# Mutations in a nanobody designed against an anti-sigma factor antagonist

The target was an anti-sigma factor antagonist from Desulfonatronospira.

Target sequence: MERVHIEDKGNMLIVDISREMTMEIVDDLKKEFEDLFSRPWQVMALDLSGVAFMDSAGIGFVTALNNRSLQEGRKFCLLNPSEQVIKTLKLVNLWDLFATYPSLEEISRSLNLEQS

Starting nanobody, numbered sequentially rather than by an antibody scheme: QVQLVESGGGSVQAGGSLRLSCAASGYTGSINQMGWFRQAPGKEREGVAALETVFDTTYYADSVKGRFTVSLDNAKNTVYLQMNSLKPEDTALYYCAAALFALGLVLAPSSYNYWGQGTQVTVSA

Structure prediction before any mutation:
């Protein structure tokens, strides 16, 4: 799958999706992300900086990642989504569901402040 | 318009089993998640079990884990709830629900746009 780049930093898994998130690619992504859930990360950061458009299948995929991460006791966040993606998520009332950060530095800072 | 039709409810003694079915029709896209909810008299509607179709992940309320199994037959657009080791506290009106476009927390009623009319499950001591 050439559409996904994975950077495994041990406790954090950074997943970069380089193209549109549509029905056509979601089925191909399923197997790759199942493998990622077998790994011992505690934070998944989905890098959306390369994503200009999401349809309902793409929105459903991102929401499913969030729900499964929470079910497994893990954290999930969005990294650097475009203005169009943010607007789309707000329109469907899902924006507040996600933790969102503009950079890896902001994720790291937030995790240090949220330590218990 | 999405139509959800439940079946399989009934009366059973404690320790017994029932299998609920929910057939979905009247839509042109994929259903992202389907779930079972229940409402006992005088109580709030609560999530029981759900399946999301992106990762084929199942979700269960703690009170039913190990006893109930949700599954999907994609060819028939039908979700099932196999209920084993039933207890009197499982007595409720059981609803099927579906969401097509927007997802929230999978066992929250507010995350679902379409609802069936419900099927009664009664478990006697």
């Amino acid at each position: 799958m050439e559409r996904v780049h994975i950077e495994d930093k041990g406790n954090m898994l950074i997943v970069d999706i380089s193209r549109e998130m549509t029905m056509e690619i979601v089925d191909d992504l399923k197997k790759e992300f199942e493998d990622l859930f077998s790994r011992p990360w505690q934070v998944m950061a989905l890098d959306l900086s390369g994503v200009a458009f999401m349809d309902s299948a793409g929105i459903g995929f991102v929401t499913a990642l969030n729900n499964r991460s929470l079910q497994e006791g893990r954290k999930f966040c969005l990294l650097n989504p475009s203005e169009q993606v943010i607007k789309t998520l707000k329109l469907v009332n899902l924006w507040d569901l996600f933790a969102t950060y503009p950079s890896l530095e902001e994720i790291s800072r937030s995790l240090n402040l949220e330590q218990s | 318009q999405v139509q959800l039709v439940e079946s399989g409810g009934g009366s059973v003694q404690a320790g017994g089993s029932l299998r609920l079915s929910c057939a979905a029709s009247g839509y042109t896209g994929s259903i992202n998640q389907m779930g079972w909810f229940r409402q006992a008299p005088g109580k709030e509607r609560e999530g029981v079990a759900a399946l999301e179709t992106v990762f084929d992940t199942t979700y269960y309320a703690d009170s039913v884990k190990g006893r109930f199994t949700v599954s999907l037959d994609n060819a028939k657009n039908t979700v099932y709830l196999q209920m084993n080791s039933l207890k009197p506290e499982d007595t409720a009106l059981y609803y099927c629900a579906a969401a097509l476009f927007a997802l929230g927390l999978v066992l929250a009623p507010s995350s679902y746009n379409y609802w069936g009319q419900g099927t009664q499950v009664t478990v006697s001591a």

All structures and changes in binding described here were computed, and none was measured.

1. For binding to the target, the binder mutations V54I and L103A were together predicted to be beneficial. In CDR2, Ile54 kept valine's contacts with target Phe61 and Ala64 and also reached Lys30, which binder Phe55 ceased to touch. In CDR3, Leu103 had rested on target Thr63, whereas Ala103 lay against Leu97. Either the added bulk at 54 or the trimming at 103 may have improved the fit. This variant replaced the starting design as the reference.

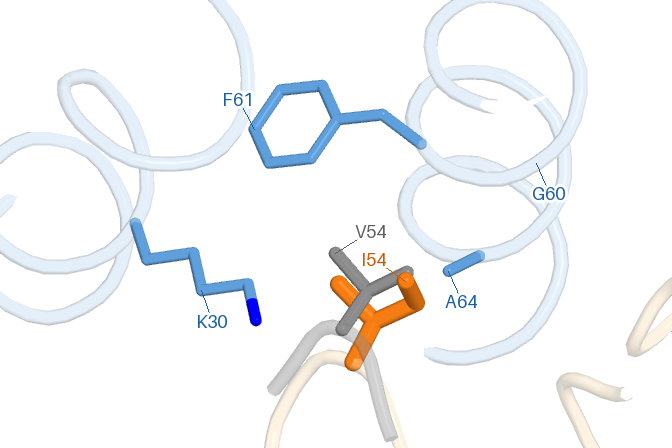
V54I beside target Lys30, Gly60, Phe61 and Ala64, with the old side chain in gray, the new one in orange and target residues in blue. Dashes in these pictures mark polar contacts in a single prediction; some don't hold up in repeat predictions, and the text doesn't count them.

2. The N32L/A102T variant's predicted affinity for the target decreased. In the reference, Asn32 of CDR1 grazed target Gly60, and the backbone of Ala102 in CDR3 was hydrogen-bonded to target Asn67. The variant could not be placed reliably on the target, so its contacts were unknown. A branched threonine might have crowded that backbone bond, but the leucine could also have been responsible. Neither mutation was kept.

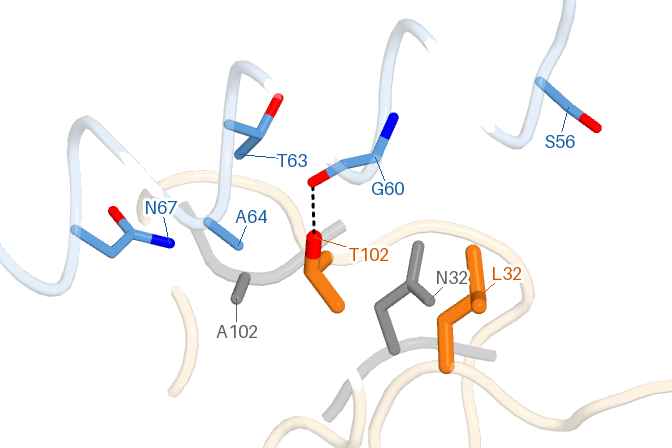
A102T and N32L with target Ser56, Gly60, Thr63, Ala64 and Asn67.

3. The A99G/F101Y/A108K variant seemed, in the model, to bind much less strongly than the reference. Of these CDR3 positions, only Phe101 had made steady contact, lying against target Ile59, Gly60 and Leu94. No dependable complex emerged for the variant. A tyrosine hydroxyl could be costly to bury in such a nonpolar patch, although the other mutations might have altered the loop's shape. The reference stood.

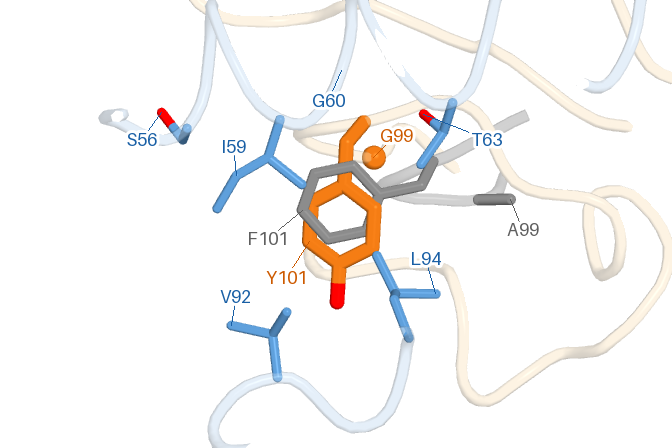
F101Y and A99G with target Ile59, Gly60, Val92 and Leu94.

4. When the binder carried N32F, G104K and N113D, its computed affinity rose. Phe32 settled onto target Gly60, which asparagine had only brushed; a helical glycine leaves room for a flat ring. Gly104 had skimmed target Asn67 and Gln71, whereas Lys104 lay along Leu94 and Leu97 and formed a salt bridge with Asp96, a site suited to its hydrocarbon stem and charged tip. Position 113 in CDR3 made no lasting contact before or after.

Elsewhere, binder Glu52 met target Ala64 and binder Phe55 regained Lys30. Binder Phe101 exchanged target Gly60 and Leu94 for Ser56, and binder Ala102 lost its bond to Asn67. The contacts pointed to positions 32 and 104 without separating their contributions, and all three mutations were carried forward.

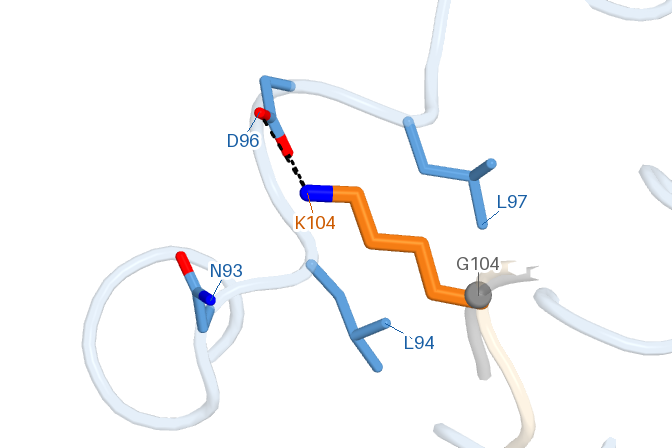
G104K with target Asn93, Leu94, Asp96 and Leu97, the old binder superimposed on the new pose.

5. The combination of T58L, A103Y and V106G was predicted to be very harmful to binding. Thr58 in CDR2 had been at the fringe of target Gln71. In CDR3, Ala103 had bonded to target Asn67 through its backbone, while Val106 leaned on the same residue. The variant gave no trustworthy binding geometry, perhaps because the loop was disturbed around Asn67, and it was discarded.

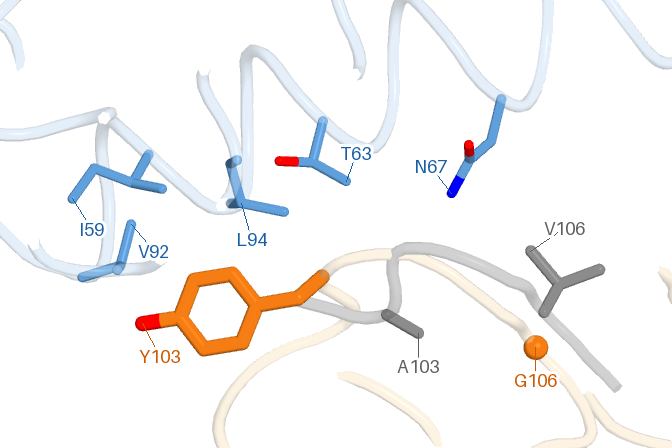
A103Y and V106G with target Ile59, Thr63, Asn67, Val92 and Leu94.

6. With A103Y alone, modelled affinity decreased sharply, and again no reliable complex was found. This mutation was therefore sufficient for a large loss, although that did not clear its partners in the previous variant. With the backbone of residue 103 close enough to bond to target Asn67, there was probably little room for an aromatic ring. Alanine was retained.

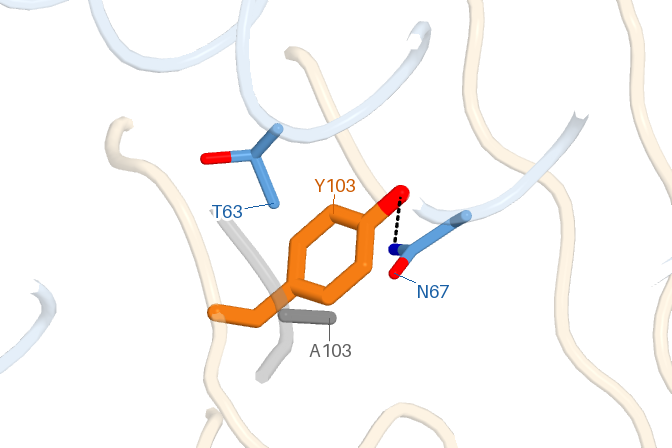
A103Y with target Thr63 and Asn67.

7. The F55M/T57Y variant appeared from the prediction to bind less strongly than the reference. Phe55 in CDR2 had nestled among the target's helical residues Lys30, Phe33, Glu34, Phe61, Ala64 and Leu65. Methionine kept only Lys30, Phe61 and Ala64. Binder Tyr57 preserved threonine's contact with target Arg68 and added Ala64 and Leu65.

Binder Asp56 gained a salt bridge to target Lys30, and binder Tyr59 reached Asn67 and Arg68, while binder Ile54 and Phe101 lost some packing. The gains apparently did not compensate for replacing a broad, rigid ring with a slender chain, though neither mutation was tested alone. Both were dropped.

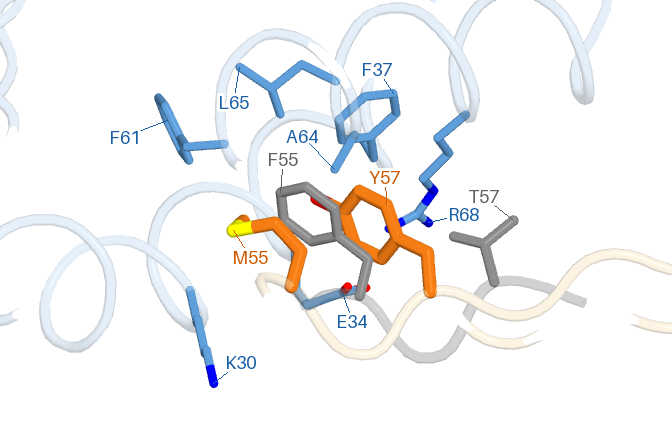
F55M and T57Y with target Lys30, Glu34, Phe61, Ala64, Leu65 and Arg68.

8. With I54L in the binder, affinity was predicted to fall steeply. Like isoleucine, leucine made a backbone hydrogen bond to target Lys30 and touched Phe61 and Ala64, and it even added packing against Lys30. Farther away, binder Tyr59 lost target Gln71, and binder Phe101 lost target Ile59 and Val92. The local contacts did not explain so large a decline; moving the side chain's branch point may have shifted how the binder sat. Ile54 stayed.

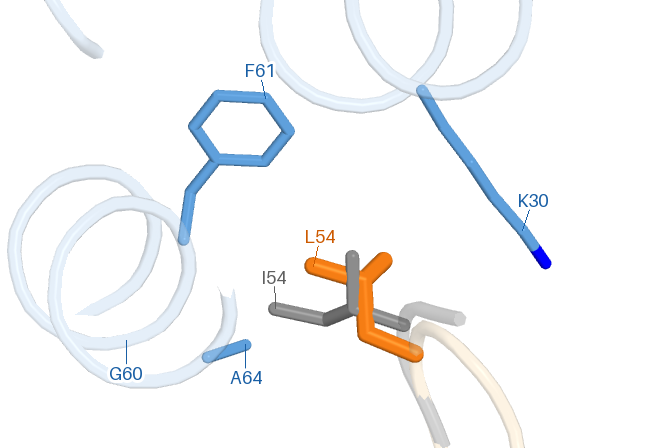
I54L with target Lys30, Gly60, Phe61 and Ala64.

9. For predicted binding, K104R was harmful. Arginine maintained the salt bridge with target Asp96 but gave up lysine's packing against Leu94 and Leu97. Positive charge alone thus seemed insufficient, and the wide guanidinium group may have been unable to pair with the aspartate while its stem lay on the leucines. The reference kept Lys104.

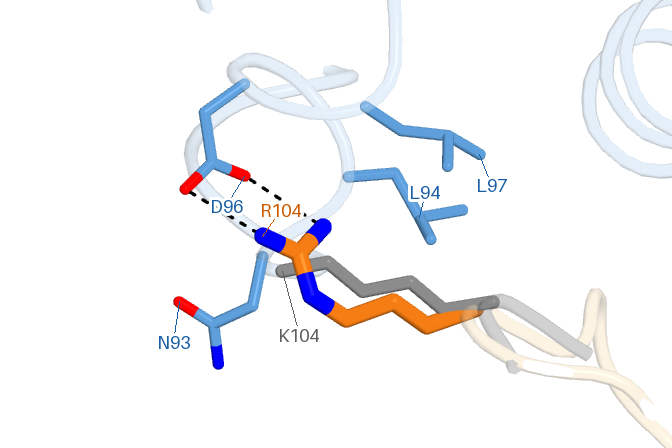
K104R with target Asn93, Leu94, Asp96 and Leu97.

10. The F101Y/K104I variant's computed affinity decreased greatly. Binder Phe101 had contacted target Ser56, Ile59 and Val92, while Lys104 had engaged target Leu94, Asp96 and Leu97. The model offered no credible placement for the variant. Isoleucine cannot form a salt bridge, and F101Y had now appeared in two strongly disfavored variants, so either mutation was a plausible cause. Neither was adopted.

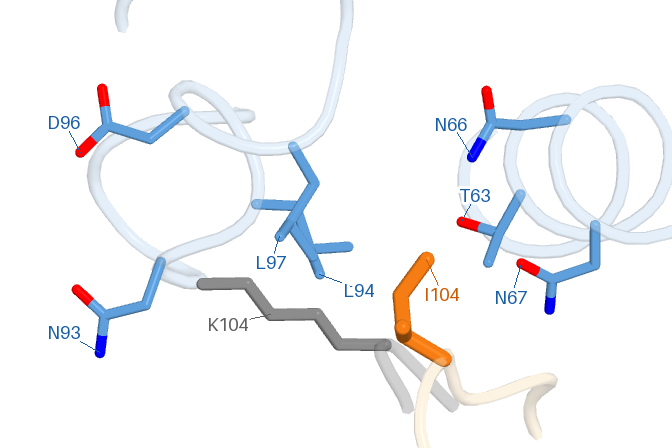
K104I with target Thr63, Asn67, Leu94, Asp96 and Leu97.

11. The Q33L/A99G variant seemed, by computation, to bind more strongly than the reference. Neither position 33 in CDR1 nor position 99 in CDR3 touched the target consistently, before or after. Binder Glu52 moved from target Ala64 to pack against Asn67 and hydrogen-bond with it. Binder Thr57 took over packing against target Gln71 from binder Tyr59, and binder Phe101 lost target Ile59.

The benefit was presumably indirect, perhaps through loop conformation. The result also suggested that A99G was not the main problem in variant 3. Both mutations entered the reference.

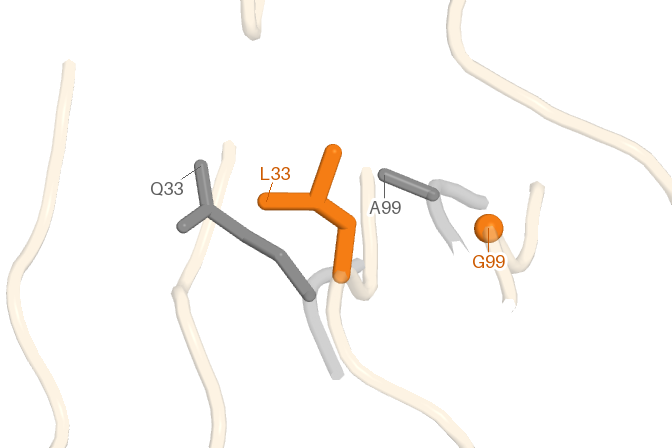
Q33L and A99G, with no target residue near enough to be drawn.

12. When the binder carried E52D, its predicted affinity held about steady. The shorter aspartate in CDR2 lost glutamate's hydrogen bond and packing with target Asn67 and only brushed Ala64. That bond apparently contributed little overall, as is common when water can satisfy the same polar groups. Glu52 remained in the reference.

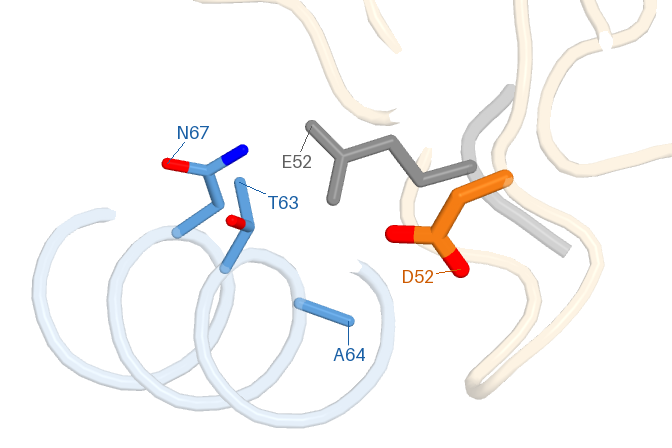
E52D with target Thr63, Ala64 and Asn67.

13. Together, T57E and Y59W in CDR2 were very harmful to modelled binding. Thr57 had rested on target Gln71. Glu57 instead packed against target Arg68 and formed a salt bridge with it, but also approached the like charge of Glu72. Trp59 covered target Asn67 and Gln71 without tyrosine's hydrogen bond to Asn67, and binder Glu52 lost its hold on that residue too. Charge repulsion or the bulk of the indole may have outweighed the new salt bridge. The pair was rejected.

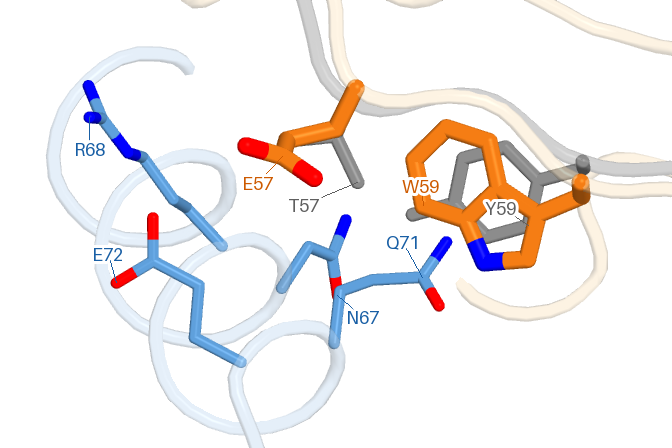
T57E and Y59W with target Asn67, Arg68, Gln71 and Glu72.

14. The Y59L variant's predicted affinity increased. Leucine surrendered tyrosine's hydrogen bond to target Asn67 and made only glancing contact with Gln71. Binder Glu52 returned from target Asn67 to Ala64, and binder Phe101 left Ser56. New packing appeared between binder Thr57 and target Arg68, and between binder Ala102 and target Ile59. A smaller residue at 59 may have let the loops settle more closely, which would also fit the result with tryptophan. This variant became the reference.

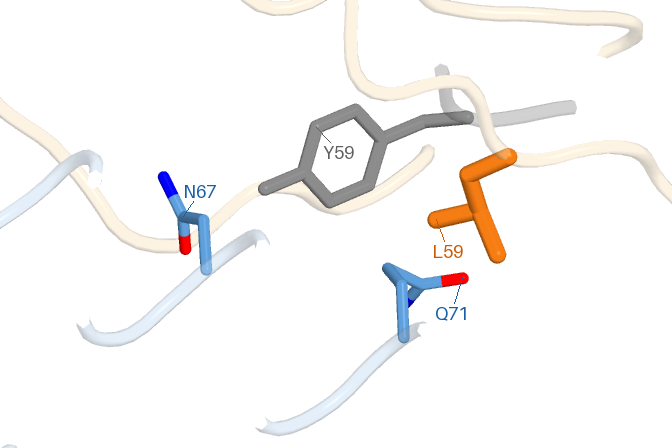
Y59L with target Asn67 and Gln71.

15. The E52S/L105S variant appeared in the model to bind far less strongly than the reference. Glu52 had touched target Ala64, while Leu105 in CDR3 had lain across target Asn67 and Gln71 and bonded to Asn67 through its backbone. The variant's position on the target was unresolved. Since position 52 had tolerated shortening to aspartate, loss of the leucine's nonpolar surface was the likelier cause, though it was not isolated. The reference was unchanged.

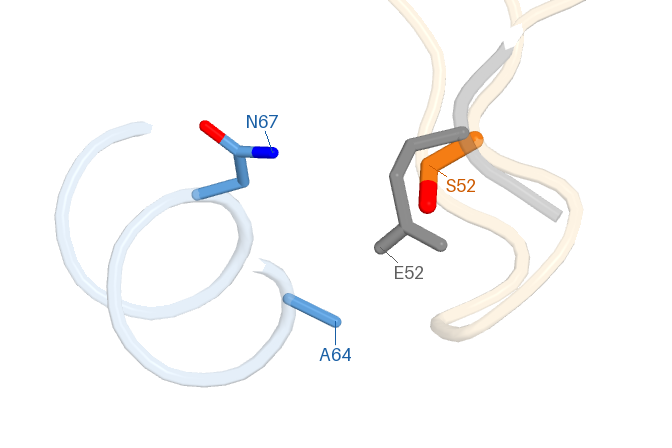
E52S with target Ala64 and Asn67, the variant superimposed on the earlier design's pose.

16. With I54G, A102Y and A103G in the binder, affinity was expected to fall markedly. Ile54 had packed against target Phe61 and Ala64, Ala102 had fitted against target Ile59 and Thr63, and the Ala103 backbone had bonded to target Asn67. No convincing complex was obtained. The glycines removed nonpolar surface and may have loosened both loops, while tyrosine may have been too large for alanine's place. None of these mutations was retained.

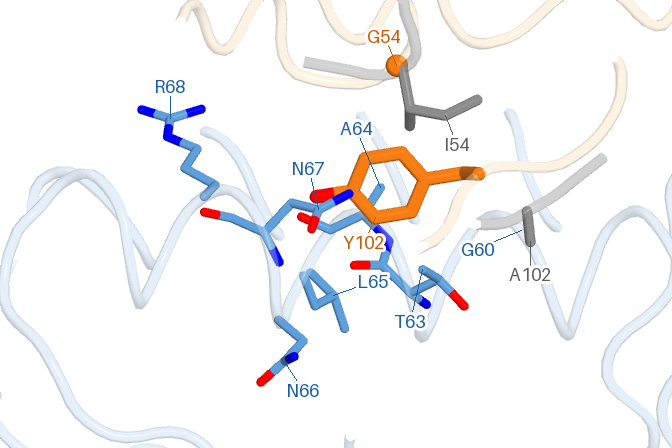
A102Y and I54G with target Gly60, Thr63, Ala64 and Asn67, the variant superimposed on the earlier design's pose.

17. For binding to the target, F55W with T58H was predicted to be highly detrimental. Phe55 had been surrounded by target Lys30, Phe33, Glu34, Phe61, Ala64, Leu65 and Arg68, whereas Thr58 scarcely reached target Gln71. With no reliable structure for the variant, the cause remained uncertain, but tryptophan may have overfilled a site that accommodated a phenyl ring. The variant was set aside.

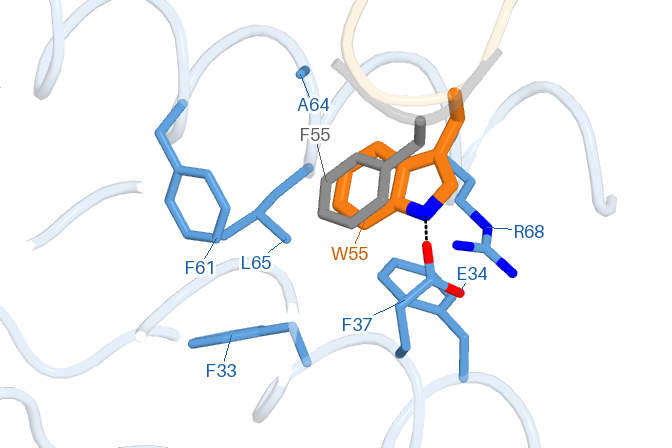
F55W with target Phe33, Glu34, Phe37, Phe61, Leu65 and Arg68.

18. The E52I/F55N/L59H variant's computed affinity decreased severely. Binder Glu52 had rested on target Ala64 and binder Leu59 had grazed Gln71, modest roles beside the extensive packing of Phe55. The variant had no well-defined binding mode. Placing a small, polar asparagine in the largely hydrophobic site of Phe55 was the most plausible cause, although the other mutations could have contributed. The reference stood.

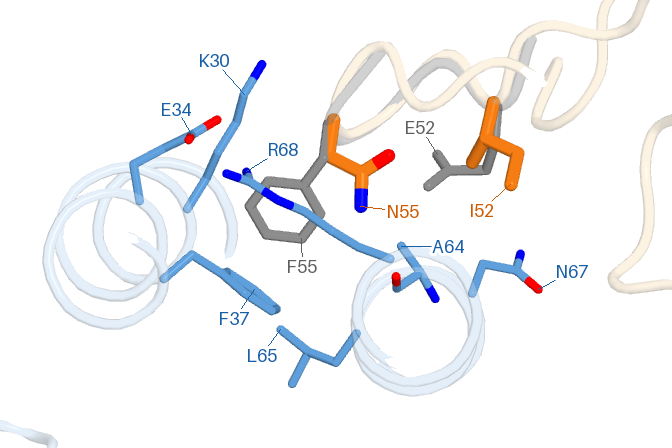
F55N and E52I with target Lys30, Glu34, Ala64, Leu65 and Asn67, the variant superimposed on the earlier design's pose.

The best design overall was variant 14, which carried N32F, Q33L, V54I, Y59L, A99G, L103A, G104K and N113D. Its predicted binding was far better than that of the starting design, and its interface was modelled with confidence.

Final sequence: QVQLVESGGGSVQAGGSLRLSCAASGYTGSIFLMGWFRQAPGKEREGVAALETIFDTTLYADSVKGRFTVSLDNAKNTVYLQMNSLKPEDTALYYCAAGLFAAKLVLAPSSYDYWGQGTQVTVSA

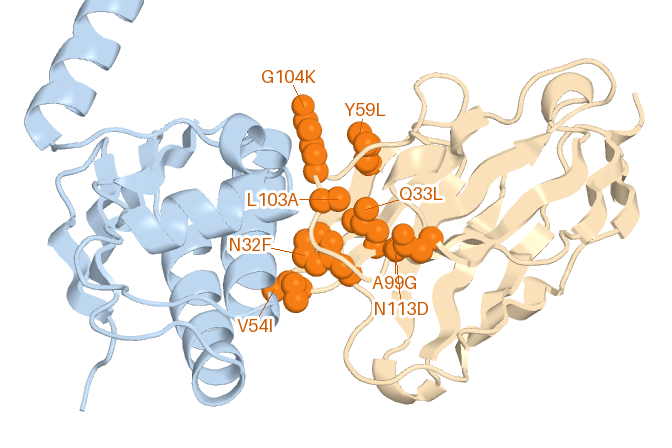
The whole final complex, with the target in pale blue, the binder in pale orange and side chains that differ from the start as orange spheres.

The predictions favored a binder that covered the target's helices with closely fitted, mostly nonpolar side chains. In CDR2, Phe55 made the broadest contact, in the site around target Phe33, Phe61 and Leu65. Beside it, Ile54 was strongly preferred to leucine, and Thr57 lay against target Arg68 and Gln71. In CDR1, Phe32 covered target Gly60, Thr63 and Ala64.

In CDR3, the favored design had small alanines at 102 and 103 and leucine at 105, with the backbones of 103 and 105 bonded to target Asn67. Lysine was preferred to arginine at 104, probably for its packing, since its contact with target Leu97 persisted in the final model while the salt bridge did not.

The predictions argued against tyrosine at 103 and, less certainly because other mutations accompanied them, against replacing Phe55, Phe101 or Leu105, enlarging Ala102, or bringing an acidic group near target Glu72. Side-chain hydrogen bonds from binder positions 52 and 59 appeared dispensable, and leucine was favored over tyrosine at 59. On this surface, an added polar bond seemed to count for less than a side chain of fitting size and shape.